Designing a helical minibinder against an ethanolamine utilization protein

How could a small helical protein grip a surface that was part oily and part polar? The site on this target, an ethanolamine utilization protein from Coriobacteriales, set tryptophan, methionine and other nonpolar side chains beside amides and charged groups. A binder had to cover the former without depriving the latter of hydrogen-bonding partners.

Target sequence: MSTKRLMVIGLDGSGKSTLADLVEGGESNHAHREDCYYRERCFEVPGRYIENHWMHSIIIMLAQNQASSMLMLLDGSTCESFYSSGYARAFTCPCLGVLTKAPADADARAKGIAKLEAAGCTEILCVSTETGEGVGELLDWVAARM

Starting binder: QRLLIMNMKTVYRDAIAEVDKESDPDKLEEIRDNLEVARRTIVMLFRNRGISEEYIEKHLRYIKLMVKAAFEGDPELALEYLEKLN

A model of the two together, with the target as the first chain:
């Protein structure tokens, strides 16, 4: 059995690969196995699993089998969410909601946070790799659960 | 193993419903492609959990029949094939 990894979910373009690189300590090799992208410490689930609600249970299956913790990403620049109400509560591993590309505008930020809260996230970070906001806290959160 | 099979059935039941309500040929083809991806992912998870190759072979046979029935507009027949996987 493989060692369990950090699972990273979110729409394509929401920053999954960028955050995965940060968790790995910079650029890292990855393998495309059975549609997911696996690295040493994490794996990314393709965004189509989020876009298609009938596939959401596959993500639960992946987490149950392969995840020690997870990041649930929402792109703060679009605030487009496909997460069902309370979806995060279906996961038994620790789950961090991440508002990526965190907007400076307070109303846009609050809207994104509210969507992650509605999705069932109880821990939420706003992260911007452009400004560095939240990156240290995200890495601390991940390291504590590895 | 029972939880994994139950989750698998939920995925396919929801997919059958999605196919049944969709009429756009391009979106139907997208669902078909994603069903192929789902099938491969589920088989990997079955193997990782030690589900027998005998069951996996049965799974592949019935999922093929299920998909055909669903895309031919017979969701009840598709569900019948799915329910043979216990």
């Amino acid at each position: 059995m493989s060692t369990k990894r950090l699972m990273v979910i979110g729409l394509d373009g929401s920053g999954k690969s960028t955050l995965a690189d940060l968790v790995e300590g910079g650029e890292s090799n990855h393998a495309h196995r059975e549609d997911c992208y696996y690295r040493e410490r994490c794996f990314e689930v393709p965004g189509r699993y989020i876009e298609n609600h009938w596939m959401h249970s596959i993500i639960i299956m992946l987490a149950q089998n392969q995840a020690s913790s997870m990041l649930m990403l929402l792109d703060g620049s679009t605030c487009e969410s496909f997460y069902s109400s309370g979806y995060a509560r279906a996961f038994t591993c620790p789950c961090l909601g991440v508002l990526t590309k965190a907007p400076a505008d307070a109303d846009a930020r609050a809207k994104g946070i509210a969507k992650l809260e509605a999705a069932g996230c109880t821990e939420i970070l706003c992260v911007s790799t452009e400004t560095g906001e939240g990156v240290g806290e995200l890495l601390d959160w991940v390291a504590a659960r590895m | 193993q029972r939880l994994l099979i139950m989750n698998m059935k939920t995925v396919y039941r929801d997919a059958i419903a999605e196919v049944d309500k969709e009429s756009d040929p391009d979106k139907l083809e997208e669902i078909r492609d994603n069903l192929e991806v789902a099938r491969r992912t589920i088989v990997m998870l079955f193997r990782n959990r030690g589900i027998s190759e005998e069951y996996i072979e049965k799974h592949l046979r019935y999922i093929k029949l299920m998909v055909k029935a669903a895309f031919e507009g017979d969701p009840e027949l598709a569900l019948e094939y799915l329910e043979k996987l216990n």

Every structure and every gain or loss in binding described here came from computation, and none was checked by experiment.

In the starting model, the binder's first two helices lay against the target. Binder V11, D14, A15, E18, N34, L35 and A38 gathered around target W54, while binder L4, N7 and L45 covered target M61. Along the edges ran the target's polar residues, including E34, D35, R48, Q64, N65 and Q66. Each trial mutated the current lead, initially this starting binder, and was compared with it.

Trial 1. V37T left predicted affinity about the same. On the binder's second helix, threonine rested against target D35 and Y49 just as valine had. The two side chains have similar branched shapes, and the added hydroxyl found no hydrogen bond to the target. The starting binder remained the current lead.

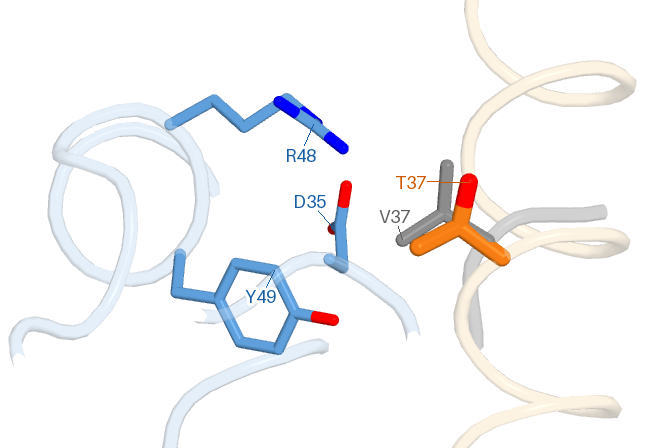
V37T beside target D35, R48 and Y49, with the old side chain in gray, the new one in orange and the target's residues in blue. Only one of the repeated predictions is pictured each time, with dashes for its possible hydrogen bonds; some don't hold up in repeat predictions, and the text doesn't count them.

Trial 2. N48E was predicted to strengthen binding. Near the end of the second helix, asparagine had only grazed target Q66, whereas glutamate lay against it and hydrogen-bonded to both N65 and Q66. Its extra reach and its carboxylate probably suited these amide donors. Elsewhere, binder L3 met target Q64, binder R40 formed a salt bridge with target E34, and binder L45 gained a backbone hydrogen bond with target N65. This design became the current lead.

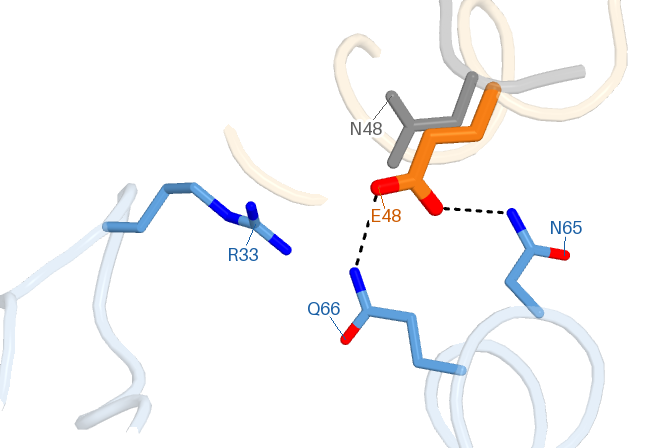
N48E with target R33, N65 and Q66.

Trial 3. V37N/R49H was strongly disfavored by the calculation. Asparagine at binder position 37 kept the contact with target D35 but lost Y49. Histidine at position 49 still hydrogen-bonded to target N65, though without arginine's packing against it. The R40 salt bridge also disappeared, as did the contact of binder A38 with target W54. Either mutation could have loosened the fit, and both were dropped.

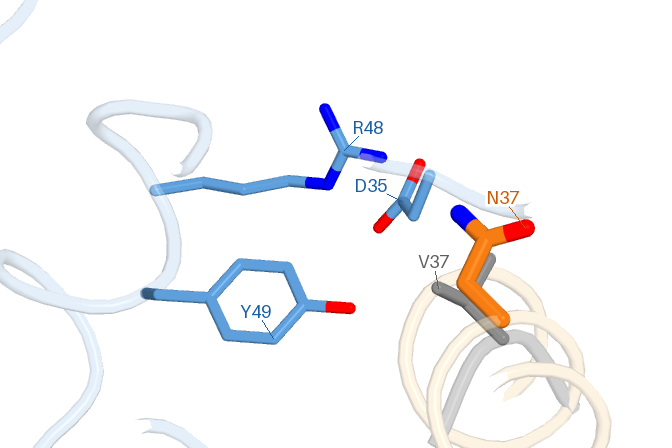
V37N with target D35, R48 and Y49.

Trial 4. With N34T/E48K, predicted affinity decreased sharply. Threonine at binder position 34 still touched target W54 and M55 but lacked asparagine's hydrogen bond to target R48. Lysine at position 48 bonded to target Q66 but let go of N65, and the R40 salt bridge was lost again. Polar contacts had thus thinned at both ends of the second helix, so neither mutation could be singled out. The current lead stood.

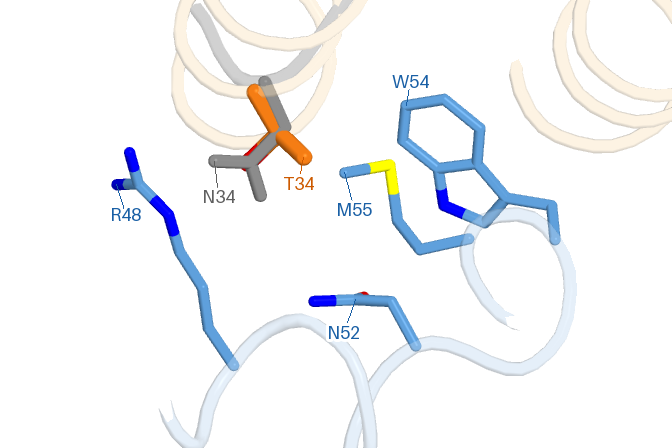
N34T with target R48, N52, W54 and M55.

Trial 5. L4E was predicted to weaken binding. Leucine, early in the binder's first helix, had lain against target M61, while glutamate only skimmed M61 and N65. A carboxylate was presumably a poor cover for the nonpolar methionine. Hydrogen bonds from binder T41 to target Y49, and from binder L45 and E48 to target N65, vanished as well. Leucine stayed.

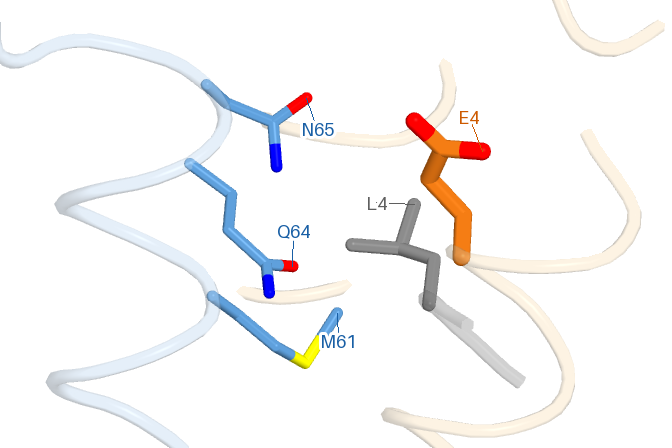
L4E with target M61, Q64 and N65.

Trial 6. T41Y made the binder far less likely to bind, by the model. Threonine, midway along the second helix, had hydrogen-bonded to target Y49 and touched L62. Tyrosine gave up that bond but spread across target E34, D35, C36, Y49 and L62, bonding to the backbone of D35 and C36. Meanwhile, binder V11 and A38 came away from target W54, and binder L45 from target L62. The ring may have won its loop contacts by prying open the nonpolar center, and it was not kept.

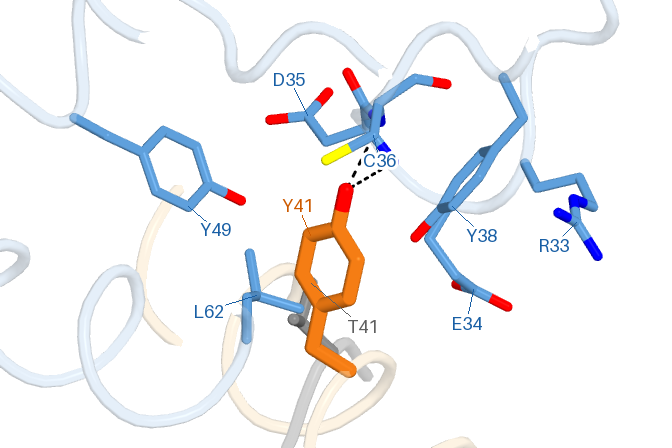
T41Y with nearby target residues, including E34, D35, C36, Y49 and L62.

Trial 7. A15E/L45M was predicted to destabilize the complex severely. Binder A15 had sat against target W54, and binder L45 had nestled among target M61, L62, N65 and Q66. The mutant could not be placed reliably on the target, so there were no new contacts to inspect. A charge beside the tryptophan or the loss of leucine's branched shape might have been responsible. Both mutations were set aside.

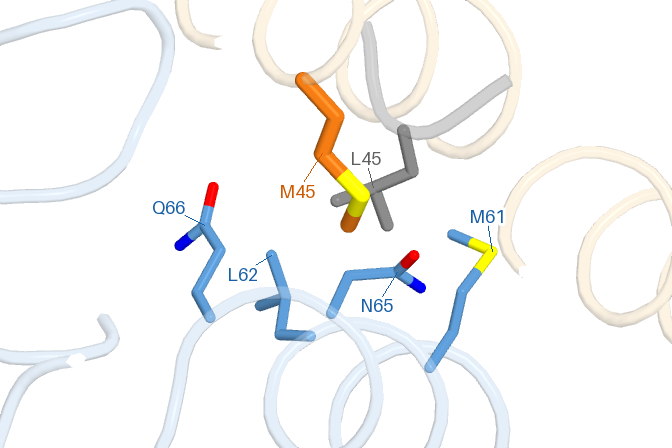
L45M with target M61, L62, N65 and Q66.

Trial 8. The calculation heavily disfavored A38Y. Again, no trustworthy binding arrangement emerged, this time after a single mutation. Alanine on the second helix had touched target W54 with only a methyl group, and the likeliest explanation was that a tyrosine ring had no room there. The current lead kept its alanine.

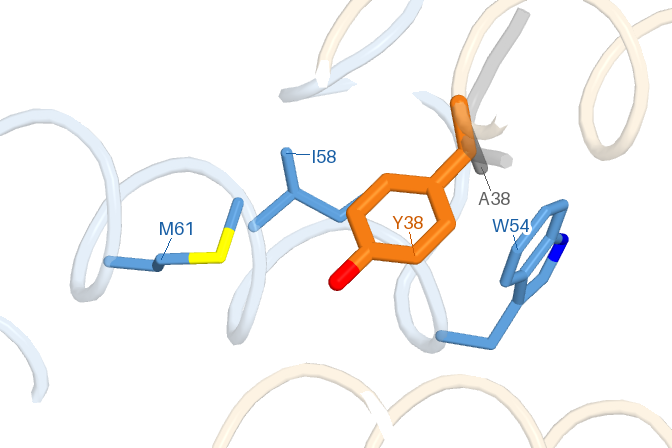
A38Y with target W54, I58 and M61.

Trial 9. Predicted affinity increased with K9L/V37P. Binder position 9, on the first helix, had no stable contact with the target as either lysine or leucine. Proline only brushed target D35, R48 and Y49, where valine had rested against D35 and Y49, but binder I31 newly reached target W54. Proline might have adjusted the course of the second helix, although the contacts neither established this nor separated the mutations. Both entered the current lead.

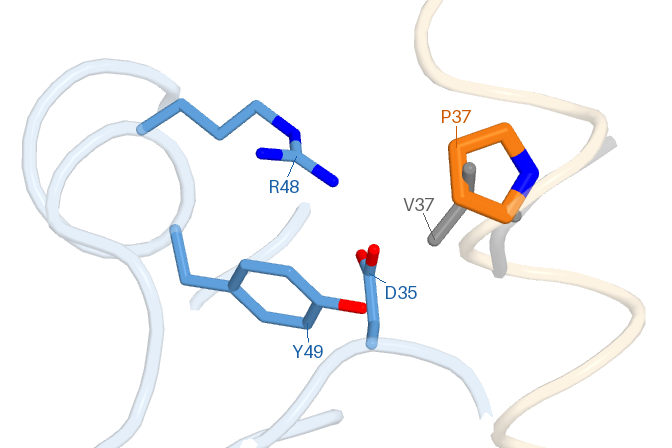
V37P with target D35, R48 and Y49.

Trial 10. A38M/L45Y was predicted to weaken binding greatly. Methionine at binder position 38 extended beyond target W54 to I58. Tyrosine at position 45 retained leucine's neighbors and hydrogen-bonded to target Q66, but the backbone bond with N65 was gone. Despite some new contacts elsewhere, binder L4 left target M61, and binder V11 and D14 left target W54. The added bulk may have pushed the first helix off the nonpolar patch, and the pair was rejected.

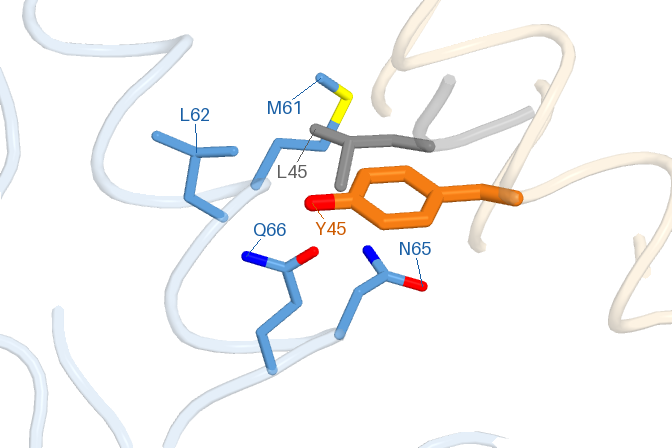
L45Y with target M61, L62, N65 and Q66.

Trial 11. I31V/L35F made little difference to predicted affinity. Valine at binder position 31 touched target W54 as isoleucine had, while phenylalanine at position 35 made only glancing contact with the ring that leucine had packed against. Binder E30 gained a hydrogen bond to target N52, and binder T41 reached target I58. These gains and losses may have balanced, and the current lead was unchanged.

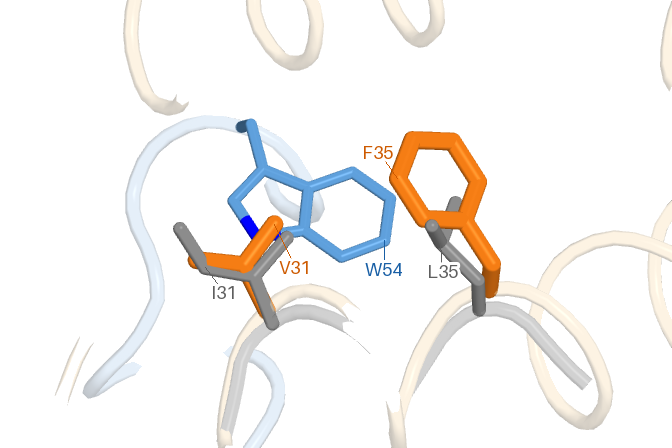
I31V/L35F beside target W54.

Trial 12. I31F was neither favored nor disfavored by the calculation. Phenylalanine took over isoleucine's contact with target W54 and added no others. With the preceding trial, this suggested that binder position 31 accepted nonpolar side chains of quite different sizes. Isoleucine was retained.

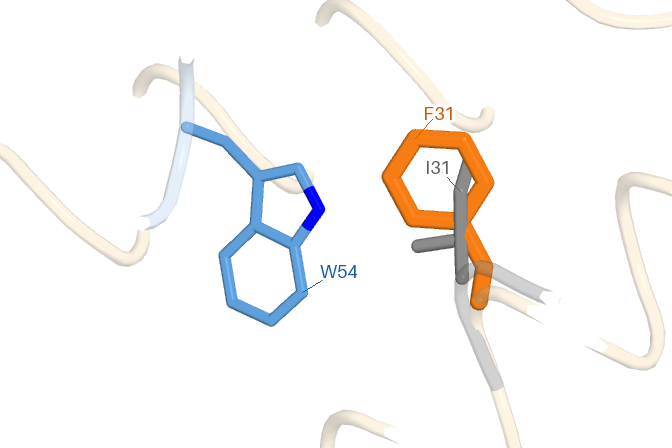
I31F beside target W54.

Trial 13. L60E left the binder about as likely to bind, by the model. This position on the binder's third helix had no lasting contact with the target before or after, which probably explained why a new charge mattered so little. The mutation was not carried forward.

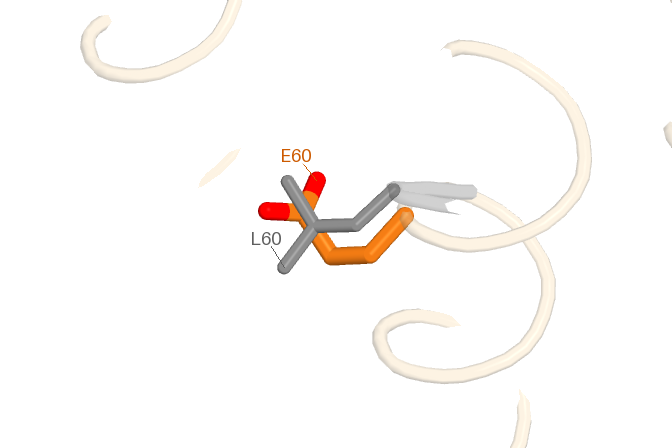
L60E, with no target residue close enough to be drawn.

Trial 14. L35I/H59F was predicted to stabilize the complex. Isoleucine at binder position 35 preserved leucine's contact with target W54, and position 59, on the third helix, made no regular target contact in either form. The gains lay elsewhere: binder M8 met target M61, binder T10 met target S57, and binder E30 hydrogen-bonded to target N52. Altered packing within the binder may have seated its first helix more closely, though neither mutation was tested alone. This became the current lead.

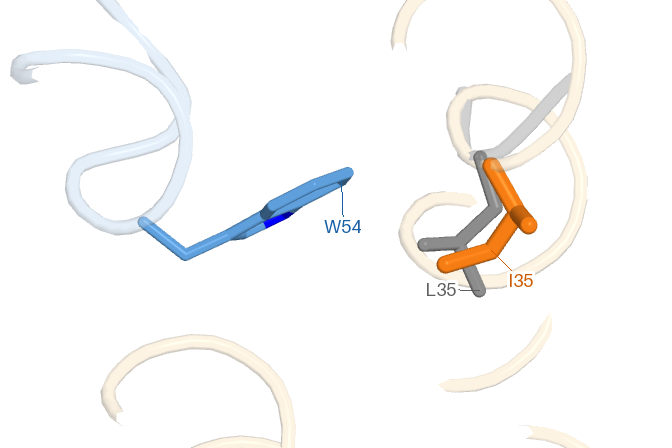
L35I beside target W54.

Trial 15. With A15L, predicted affinity held roughly steady. Leucine on the first helix lay against target W54, as alanine had. Binder position 15 therefore seemed to have room for a larger nonpolar group without profiting from it. The current lead stayed as it was.

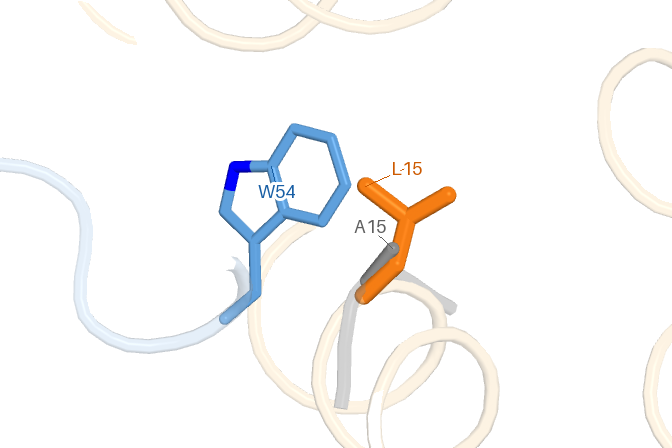
A15L beside target W54.

Trial 16. N34Q/P37V brought a large decrease in predicted affinity. Glutamine at binder position 34 kept the contacts with target W54 and M55 but lost the hydrogen bond to target R48. Valine at position 37 again rested on target D35 and Y49, while binder M8 and T10 lost their recent contacts. Both replacements of N34 had now forfeited the same bond, hinting that asparagine's geometry mattered, although each had come with another mutation. Neither change was adopted.

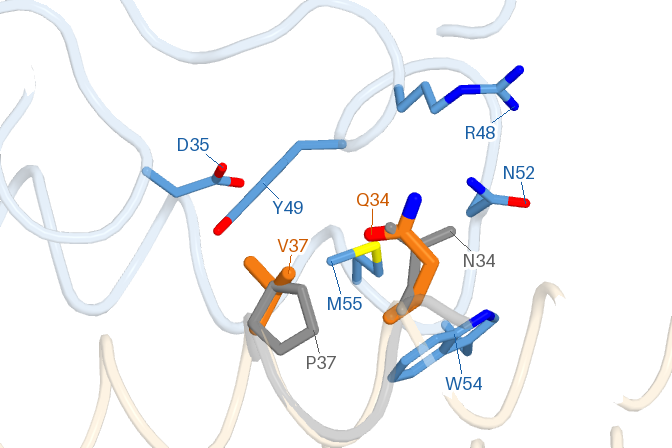
N34Q/P37V with target D35, R48, Y49, N52, W54 and M55.

The best design was therefore the one from trial 14, carrying K9L/L35I/V37P/N48E/H59F. It was predicted to bind far more strongly than the starting binder, with a confidently modelled interface.

Final binder: QRLLIMNMLTVYRDAIAEVDKESDPDKLEEIRDNIEPARRTIVMLFRERGISEEYIEKFLRYIKLMVKAAFEGDPELALEYLEKLN

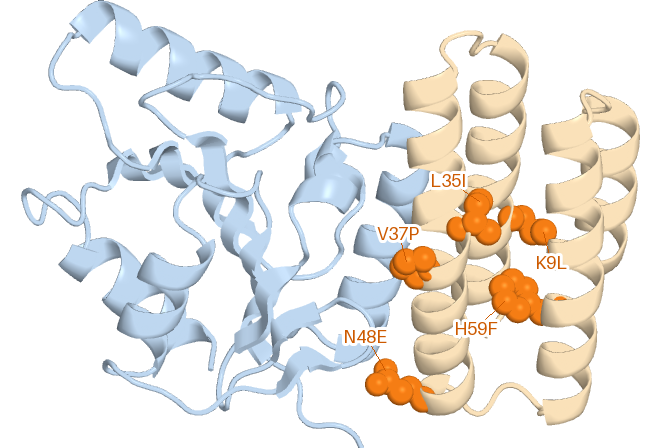
The final complex, with the target in pale blue, the binder in pale orange and the side chains that differ from the start as orange spheres.

What, then, did this target want? The predictions favored close nonpolar cover over its W54 and M61, supplied by binder V11, A38, L4 and L45. Position 38 appeared to need a small side chain, whereas positions 15 and 31 tolerated larger nonpolar ones. At the rim, the favored design used well-placed polar groups: binder N34 for target R48, binder T41 for target Y49, binder R40 for target E34, binder R49 for target N65, and binder E48 for target N65 and Q66. Of the retained mutations, only N48E showed its benefit alone; the others arrived in pairs and may have acted indirectly. The calculations argued against glutamate at binder position 4 and tyrosine at 38 or 41, and less directly against replacing N34 or L45. Above all, they disfavored bulky side chains that gained local contacts while the rest of the binder lost its hold on the target's nonpolar center.